# Antibody Fv variants against a Dyadobacter chagasin domain protein

Target, a proteinase inhibitor I42 chagasin domain-containing protein from Dyadobacter: MKILIVVFGLLAWIGCHDESKDINLEIYEAEATWTNMLAVDGCSWHFSVASGDSTVSLLPDEASKVKIEKELGKSEDYYSFTKVRLKYSLTGAKATVPCGWGATGTFDEIKIVEIKKQ

Starting antibody Fv: VH: QVQLQQSGPRLVRPSQTLSLTCAISGDSINKKGAIWSWIRQSPSRGLEWLGRTYFVSEWQNDYAVSVKSRITVNPDTSRNQFTLQLNSVTPEDTALYYCARRGYKGKKKEIYAFQYWGQGTLVTVSS VL: QSALTQPASVSGSPGQSITISCTGTSSNIDRYKYVNWYQQHPDKAPKVLLYESSKRASGVSSRFSGSKSGNTASLTISGLQAEDQADYHCSSGDSKKGVVFGGGTKLTVL

The site centred on three stretches of the target: Leu38 to Asp41, Asp77 to Tyr79, and Gly100 to Ala103. Heavy-chain Arg52 and Arg102 formed salt bridges with target Asp41, while tyrosines from both antibody chains gathered around target Trp101. Residues are numbered sequentially along each chain, not by an antibody scheme. All structures and outcomes were computed, and none was tested experimentally.

## 1. Heavy-chain Tyr54 to Val and Tyr112 to Arg

Introduced into the starting design, heavy-chain Tyr54 to Val and Tyr112 to Arg severely impaired predicted binding. Tyr54 in CDR-H2 had rested against target Val40. Tyr112 in CDR-H3 had lain against target Gly100 and Trp101 and hydrogen-bonded to Asp41 and the Trp101 backbone. The variant could not be placed reliably on the target. Lost aromatic packing was a plausible cause, but neither mutation could be blamed individually. The starting design was retained.

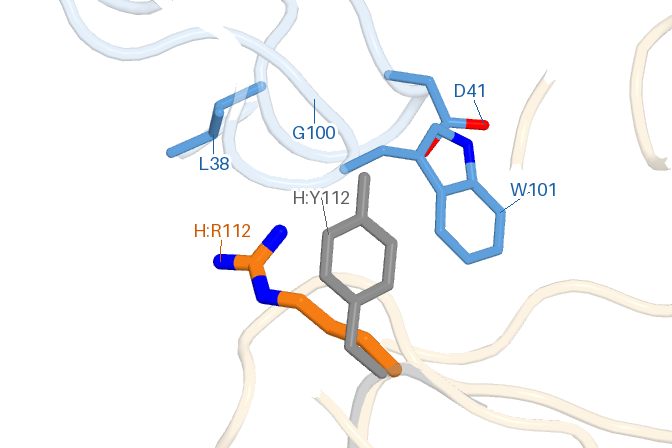
Heavy-chain Tyr112 to Arg, overlaid on the earlier pose, with the old side chain in gray, the new one in orange and target Leu38, Asp41, Gly100 and Trp101 in blue. Only one of the repeated predictions is pictured each time, with dashes for its possible hydrogen bonds; a bond that most other predictions lack is treated as absent in the text.

## 2. Light-chain Gly93 to Lys

For light-chain Gly93 to Lys, the predicted result was a gain in binding over the starting design. Glycine in CDR-L3 had only grazed target Trp101, whereas lysine packed against it, suggesting that a long, basic side chain suited this space. The heavy chain also gained contacts with target Tyr79 and Phe81, although its Tyr112 lost the hydrogen bond to target Asp41. The mutation was carried forward.

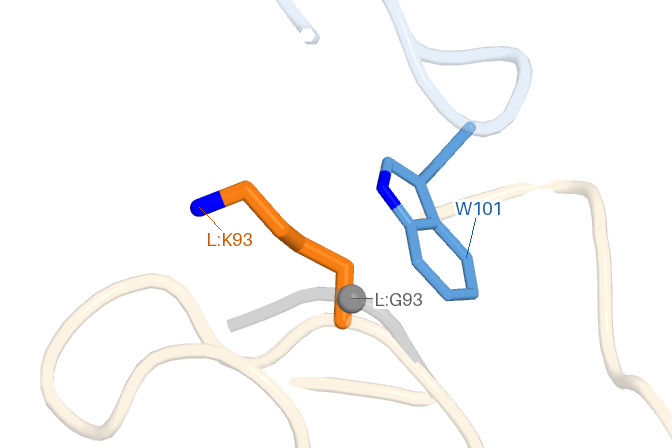
Light-chain Gly93 to Lys beside target Trp101.

## 3. Heavy-chain Phe55 to Trp

With heavy-chain Phe55 to Trp in place, the best design so far was roughly matched in predicted binding. The backbone hydrogen bond between this CDR-H2 residue and target Tyr79 disappeared, and the larger ring found no stable partner. A regained salt bridge between heavy-chain Lys32 and target Asp77 may have compensated. Phe55 was kept.

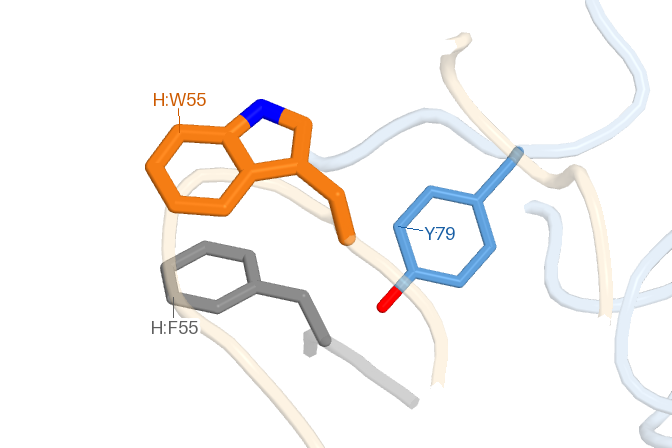
Heavy-chain Phe55 to Trp near target Tyr79.

## 4. Heavy-chain Tyr54 to Glu

The design bearing heavy-chain Tyr54 to Glu was predicted to bind far worse than the best design so far, and was dropped. No dependable binding arrangement emerged. Tyrosine had covered the nonpolar target Val40, and a carboxylate was probably a poor substitute there, particularly with the acidic Asp41 next in the target loop.

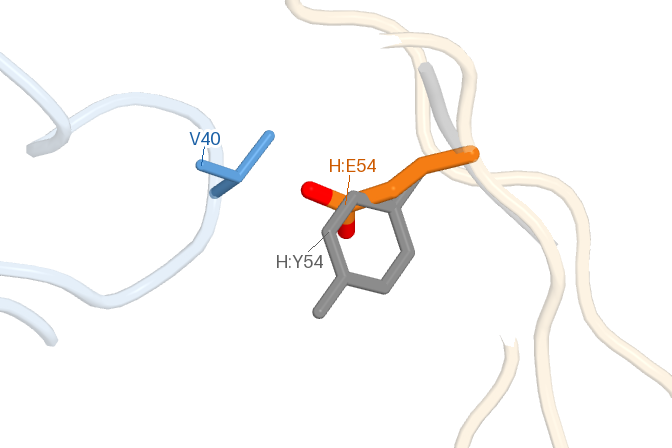
Heavy-chain Tyr54 to Glu, overlaid on the earlier pose, with target Val40.

## 5. Light-chain Tyr32 to Ser

The computed verdict on light-chain Tyr32 to Ser was much weaker binding. The CDR-L1 ring had packed against target Trp101 and Ala103, and without it the antibody's position became uncertain. Serine retained a hydroxyl but was presumably too small to cover that surface. Tyr32 stayed.

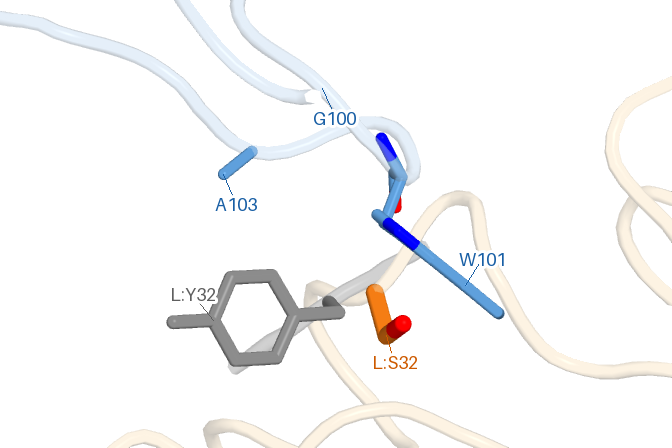
Light-chain Tyr32 to Ser, overlaid on the earlier pose, with target Gly100, Trp101 and Ala103.

## 6. Heavy-chain Tyr112 to Thr and light-chain Lys33 to Asp

As for heavy-chain Tyr112 to Thr with light-chain Lys33 to Asp, modelled binding ended up far worse, with no trustworthy placement. Tyr112 had covered target Gly100 and Trp101. Lys33 in CDR-L1 had contacted target Gly102 and shared a backbone hydrogen bond with Trp101. The missing ring, the reversed charge or both could have disrupted recognition of this stretch. Neither mutation was kept.

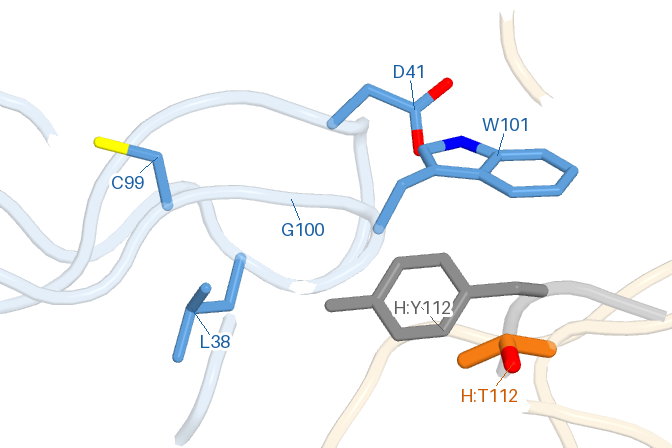
Heavy-chain Tyr112 to Thr, overlaid on the earlier pose, with target Leu38, Asp41, Gly100 and Trp101.

## 7. Heavy-chain Tyr104 to Asn and Tyr112 to Leu

Swapped into the best design so far, heavy-chain Tyr104 to Asn and Tyr112 to Leu impaired predicted binding and were discarded. In CDR-H3, Asn104 packed against target Ala39, which tyrosine had only brushed. Leu112, however, made just marginal contact with target Asp41 and Trp101, giving up the ring's packing on Gly100 and Trp101. That loss seemed the likelier cause, although the mutations were not separated.

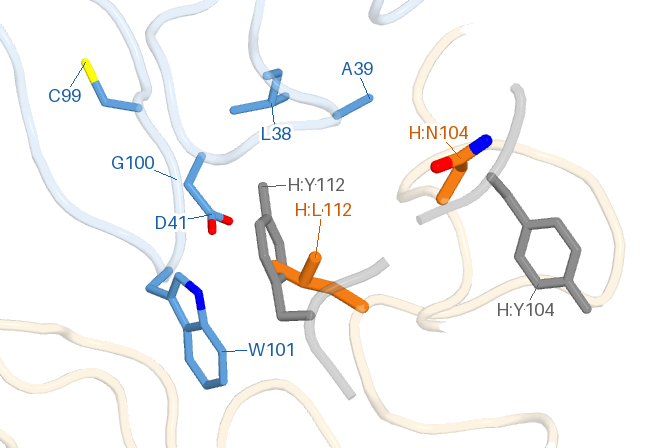
Heavy-chain Tyr104 to Asn and Tyr112 to Leu with target Ala39, Asp41, Gly100 and Trp101.

## 8. Heavy-chain Phe55 to Tyr

For heavy-chain Phe55 to Tyr, the binding prediction was near parity with the best design so far. The backbone hydrogen bond to target Tyr79 gave way to a faint contact. Possibly offsetting this, heavy-chain Arg52 hydrogen-bonded to the target Val40 backbone, and heavy-chain Tyr104 met target Tyr78. The mutation was not adopted.

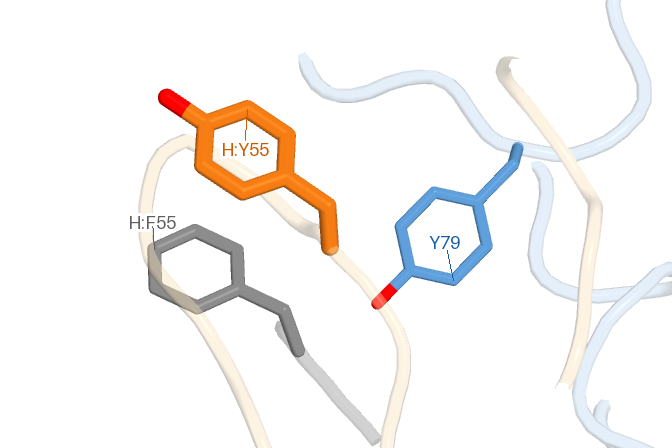
Heavy-chain Phe55 to Tyr near target Tyr79.

## 9. Heavy-chain Ile35 to Val and Ile111 to Thr

Once heavy-chain Ile35 to Val and Ile111 to Thr were made, the best design so far was outperformed in predicted binding, and both were carried forward. Local contacts did not explain this: Val35 in CDR-H1 touched target Val40 more lightly, and Thr111 in CDR-H3 lost the packing against target Tyr78. Light-chain Lys93, however, gained a salt bridge with target Asp41, so the smaller side chains may have let the interface settle differently.

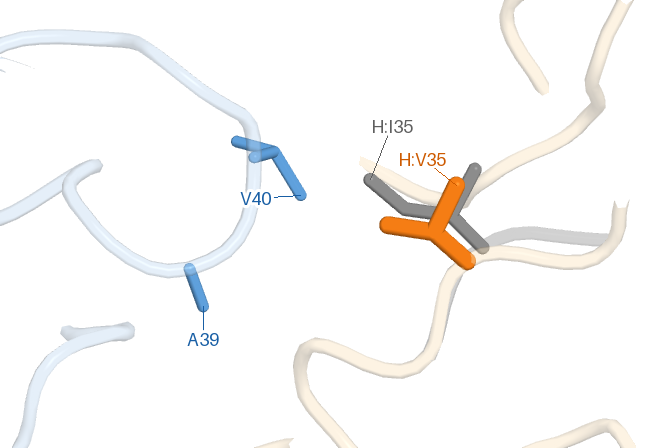
Heavy-chain Ile35 to Val beside target Ala39 and Val40.

## 10. Heavy-chain Glu110 to Pro

The design bearing heavy-chain Glu110 to Pro was predicted to bind better than the best design so far, and replaced it. Glutamate had made no lasting contact, whereas proline nestled against target Ala39 and Tyr78. Elsewhere in CDR-H3, Lys108 formed a salt bridge with target Asp77 and Lys109 reached target Tyr78, while Tyr104 stopped packing against target Ala39. Proline may have both added nonpolar contact and held the loop in a useful shape.

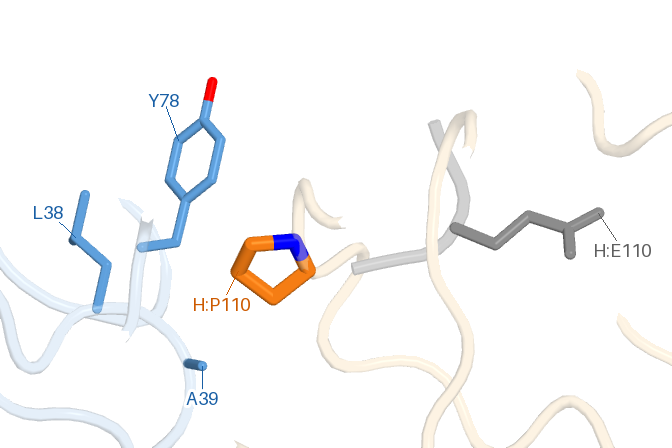
Heavy-chain Glu110 to Pro, with the earlier antibody overlaid on the new pose, beside target Leu38, Ala39 and Tyr78.

## 11. Light-chain Arg31 to Glu and Tyr34 to Lys

The verdict on light-chain Arg31 to Glu with Tyr34 to Lys, both in CDR-L1, was essentially steady predicted binding. Arg31 had merely skimmed target Ala103, and glutamate made no persistent contact. Lys34 preserved tyrosine's packing against target Trp101 and Gly102 and its backbone hydrogen bond with Trp101, which probably explained the tolerance. Light-chain Lys33 lost its packing against target Gly102. Neither mutation was retained.

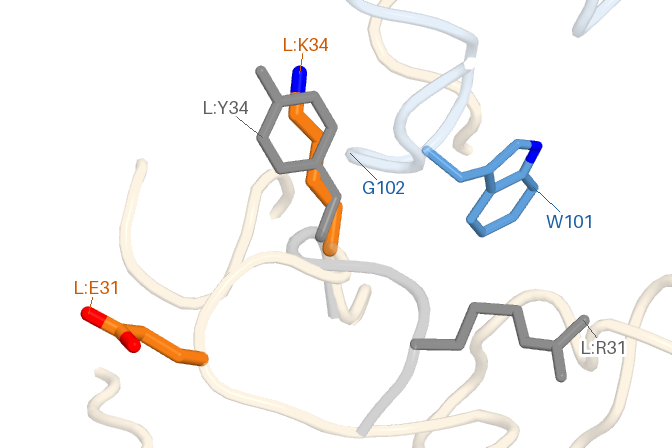
Light-chain Arg31 to Glu and Tyr34 to Lys with target Trp101 and Gly102.

## 12. Light-chain Lys93 to Ile

As for light-chain Lys93 to Ile, the antibody ended up with far weaker predicted binding. Isoleucine still packed against target Trp101 but could not form the salt bridge with Asp41, suggesting that charge mattered here beyond filling space. Heavy-chain contacts also shifted: Arg52 and Tyr104 gained some, but Pro110 lost target Tyr78, and Tyr112 lost its packing against target Gly100 and its hydrogen bond to the Leu38 backbone. Lys93 stayed.

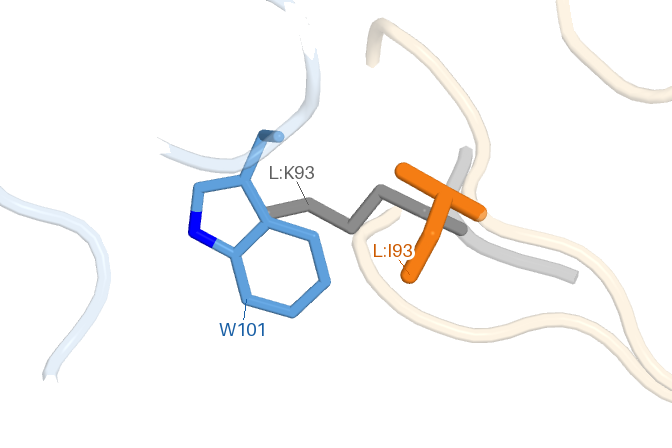
Light-chain Lys93 to Ile, with the earlier antibody overlaid on the new pose, beside target Trp101.

## 13. Heavy-chain Pro110 to Ile

Placed in the best design so far, heavy-chain Pro110 to Ile weakened predicted binding. Both residues packed against target Ala39 and Tyr78, so contacts did not account for the difference. Proline's restriction of the backbone may have been its advantage, and it was kept.

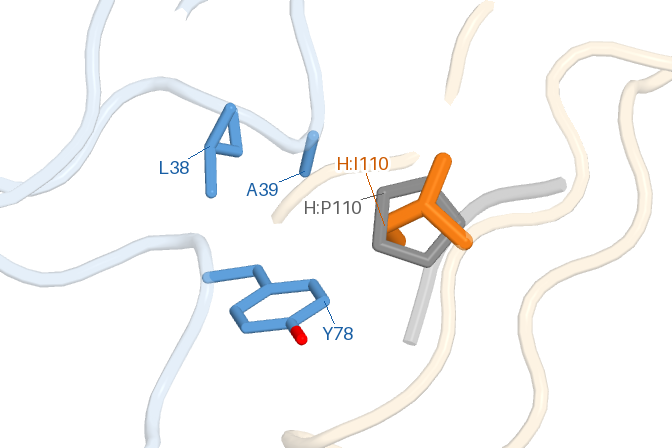
Heavy-chain Pro110 to Ile beside target Leu38, Ala39 and Tyr78.

## 14. Light-chain Arg31 to Met

For light-chain Arg31 to Met, computed binding was about level with the best design so far. Both side chains only grazed target Ala103, consistent with a peripheral position where charge mattered little. Arg31 was retained.

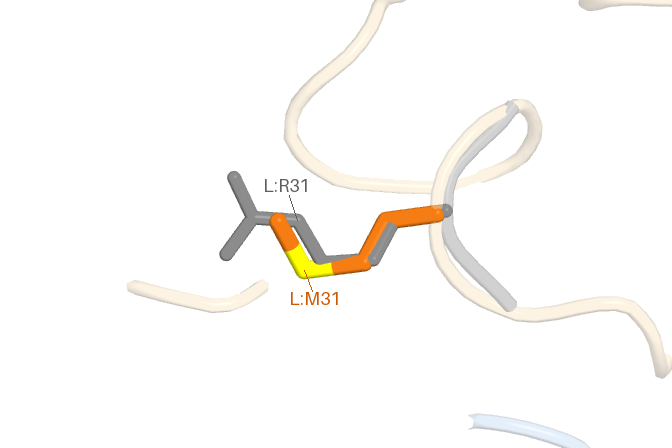
Light-chain Arg31 to Met, with no target residue close enough to be drawn.

## 15. Heavy-chain Phe55 to Val

With heavy-chain Phe55 to Val, the best design so far was approximately matched as a predicted binder. The backbone hydrogen bond to target Tyr79 survived, although heavy-chain Val56 lost contact with target Met37. The ring appeared dispensable, but the mutation was not carried forward.

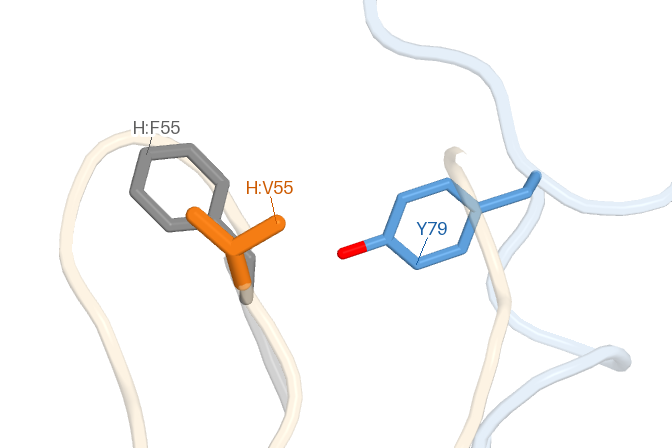
Heavy-chain Phe55 to Val near target Tyr79.

## 16. Heavy-chain Arg52 to Tyr

The design bearing heavy-chain Arg52 to Tyr was expected to bind about as well as the best design so far. In CDR-H2, a hydrogen bond replaced the salt bridge with target Asp41, and heavy-chain Tyr112 ceased packing against that aspartate. A neutral donor apparently sufficed, perhaps because other basic residues lay nearby. Arg52 was kept.

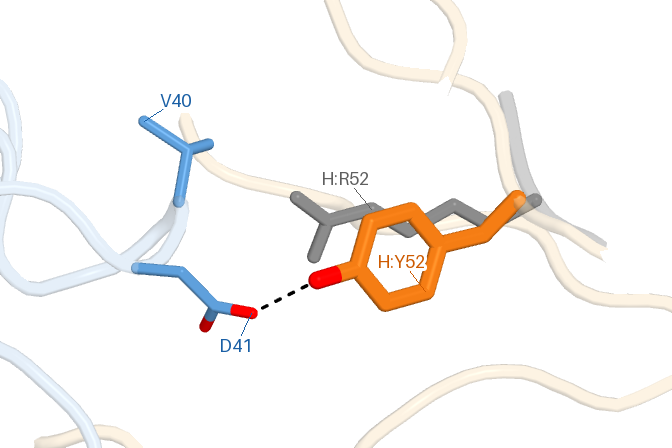
Heavy-chain Arg52 to Tyr beside target Val40 and Asp41.

## The resulting antibody and the target's preferences

Design 10 was the best overall: VH: QVQLQQSGPRLVRPSQTLSLTCAISGDSINKKGAVWSWIRQSPSRGLEWLGRTYFVSEWQNDYAVSVKSRITVNPDTSRNQFTLQLNSVTPEDTALYYCARRGYKGKKKPTYAFQYWGQGTLVTVSS VL: QSALTQPASVSGSPGQSITISCTGTSSNIDRYKYVNWYQQHPDKAPKVLLYESSKRASGVSSRFSGSKSGNTASLTISGLQAEDQADYHCSSKDSKKGVVFGGGTKLTVL

It combined light-chain Gly93 to Lys with heavy-chain Ile35 to Val, Glu110 to Pro and Ile111 to Thr. Its interface was modelled with confidence, and its predicted binding was far better than that of the starting design.

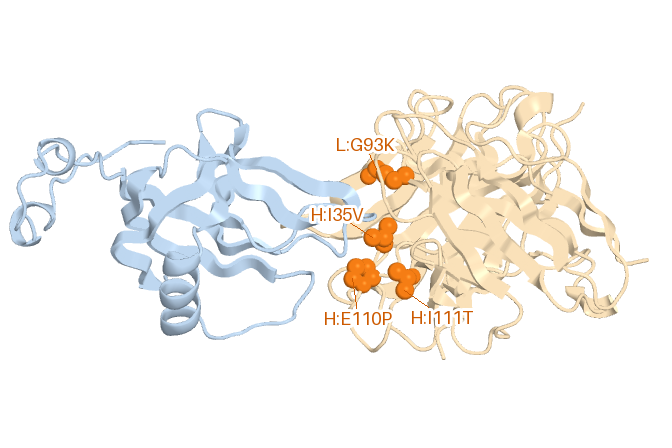
The final complex, with the target in pale blue, the antibody in pale orange and side chains that differ from the start as orange spheres.

The predictions favored positive charge around target Asp41, supplied by light-chain Lys93 and heavy-chain Arg52 and Arg102, although tyrosine could replace Arg52 and Arg102 was never varied. They favored aromatic cover from heavy-chain Tyr54 on target Val40 and from light-chain Tyr32 on target Trp101. Heavy-chain Tyr112 probably served similarly, but was changed only alongside other residues. Proline was preferred at heavy-chain position 110, against target Ala39 and Tyr78, as was the smaller pairing of heavy-chain Val35 and Thr111.

Heavy-chain position 55 and light-chain positions 31 and 34, which were peripheral or hydrogen-bonded through the backbone, tolerated the substitutions tried. The predictions argued against an acid facing target Val40, a small side chain at light-chain position 32, and a purely nonpolar replacement for light-chain Lys93.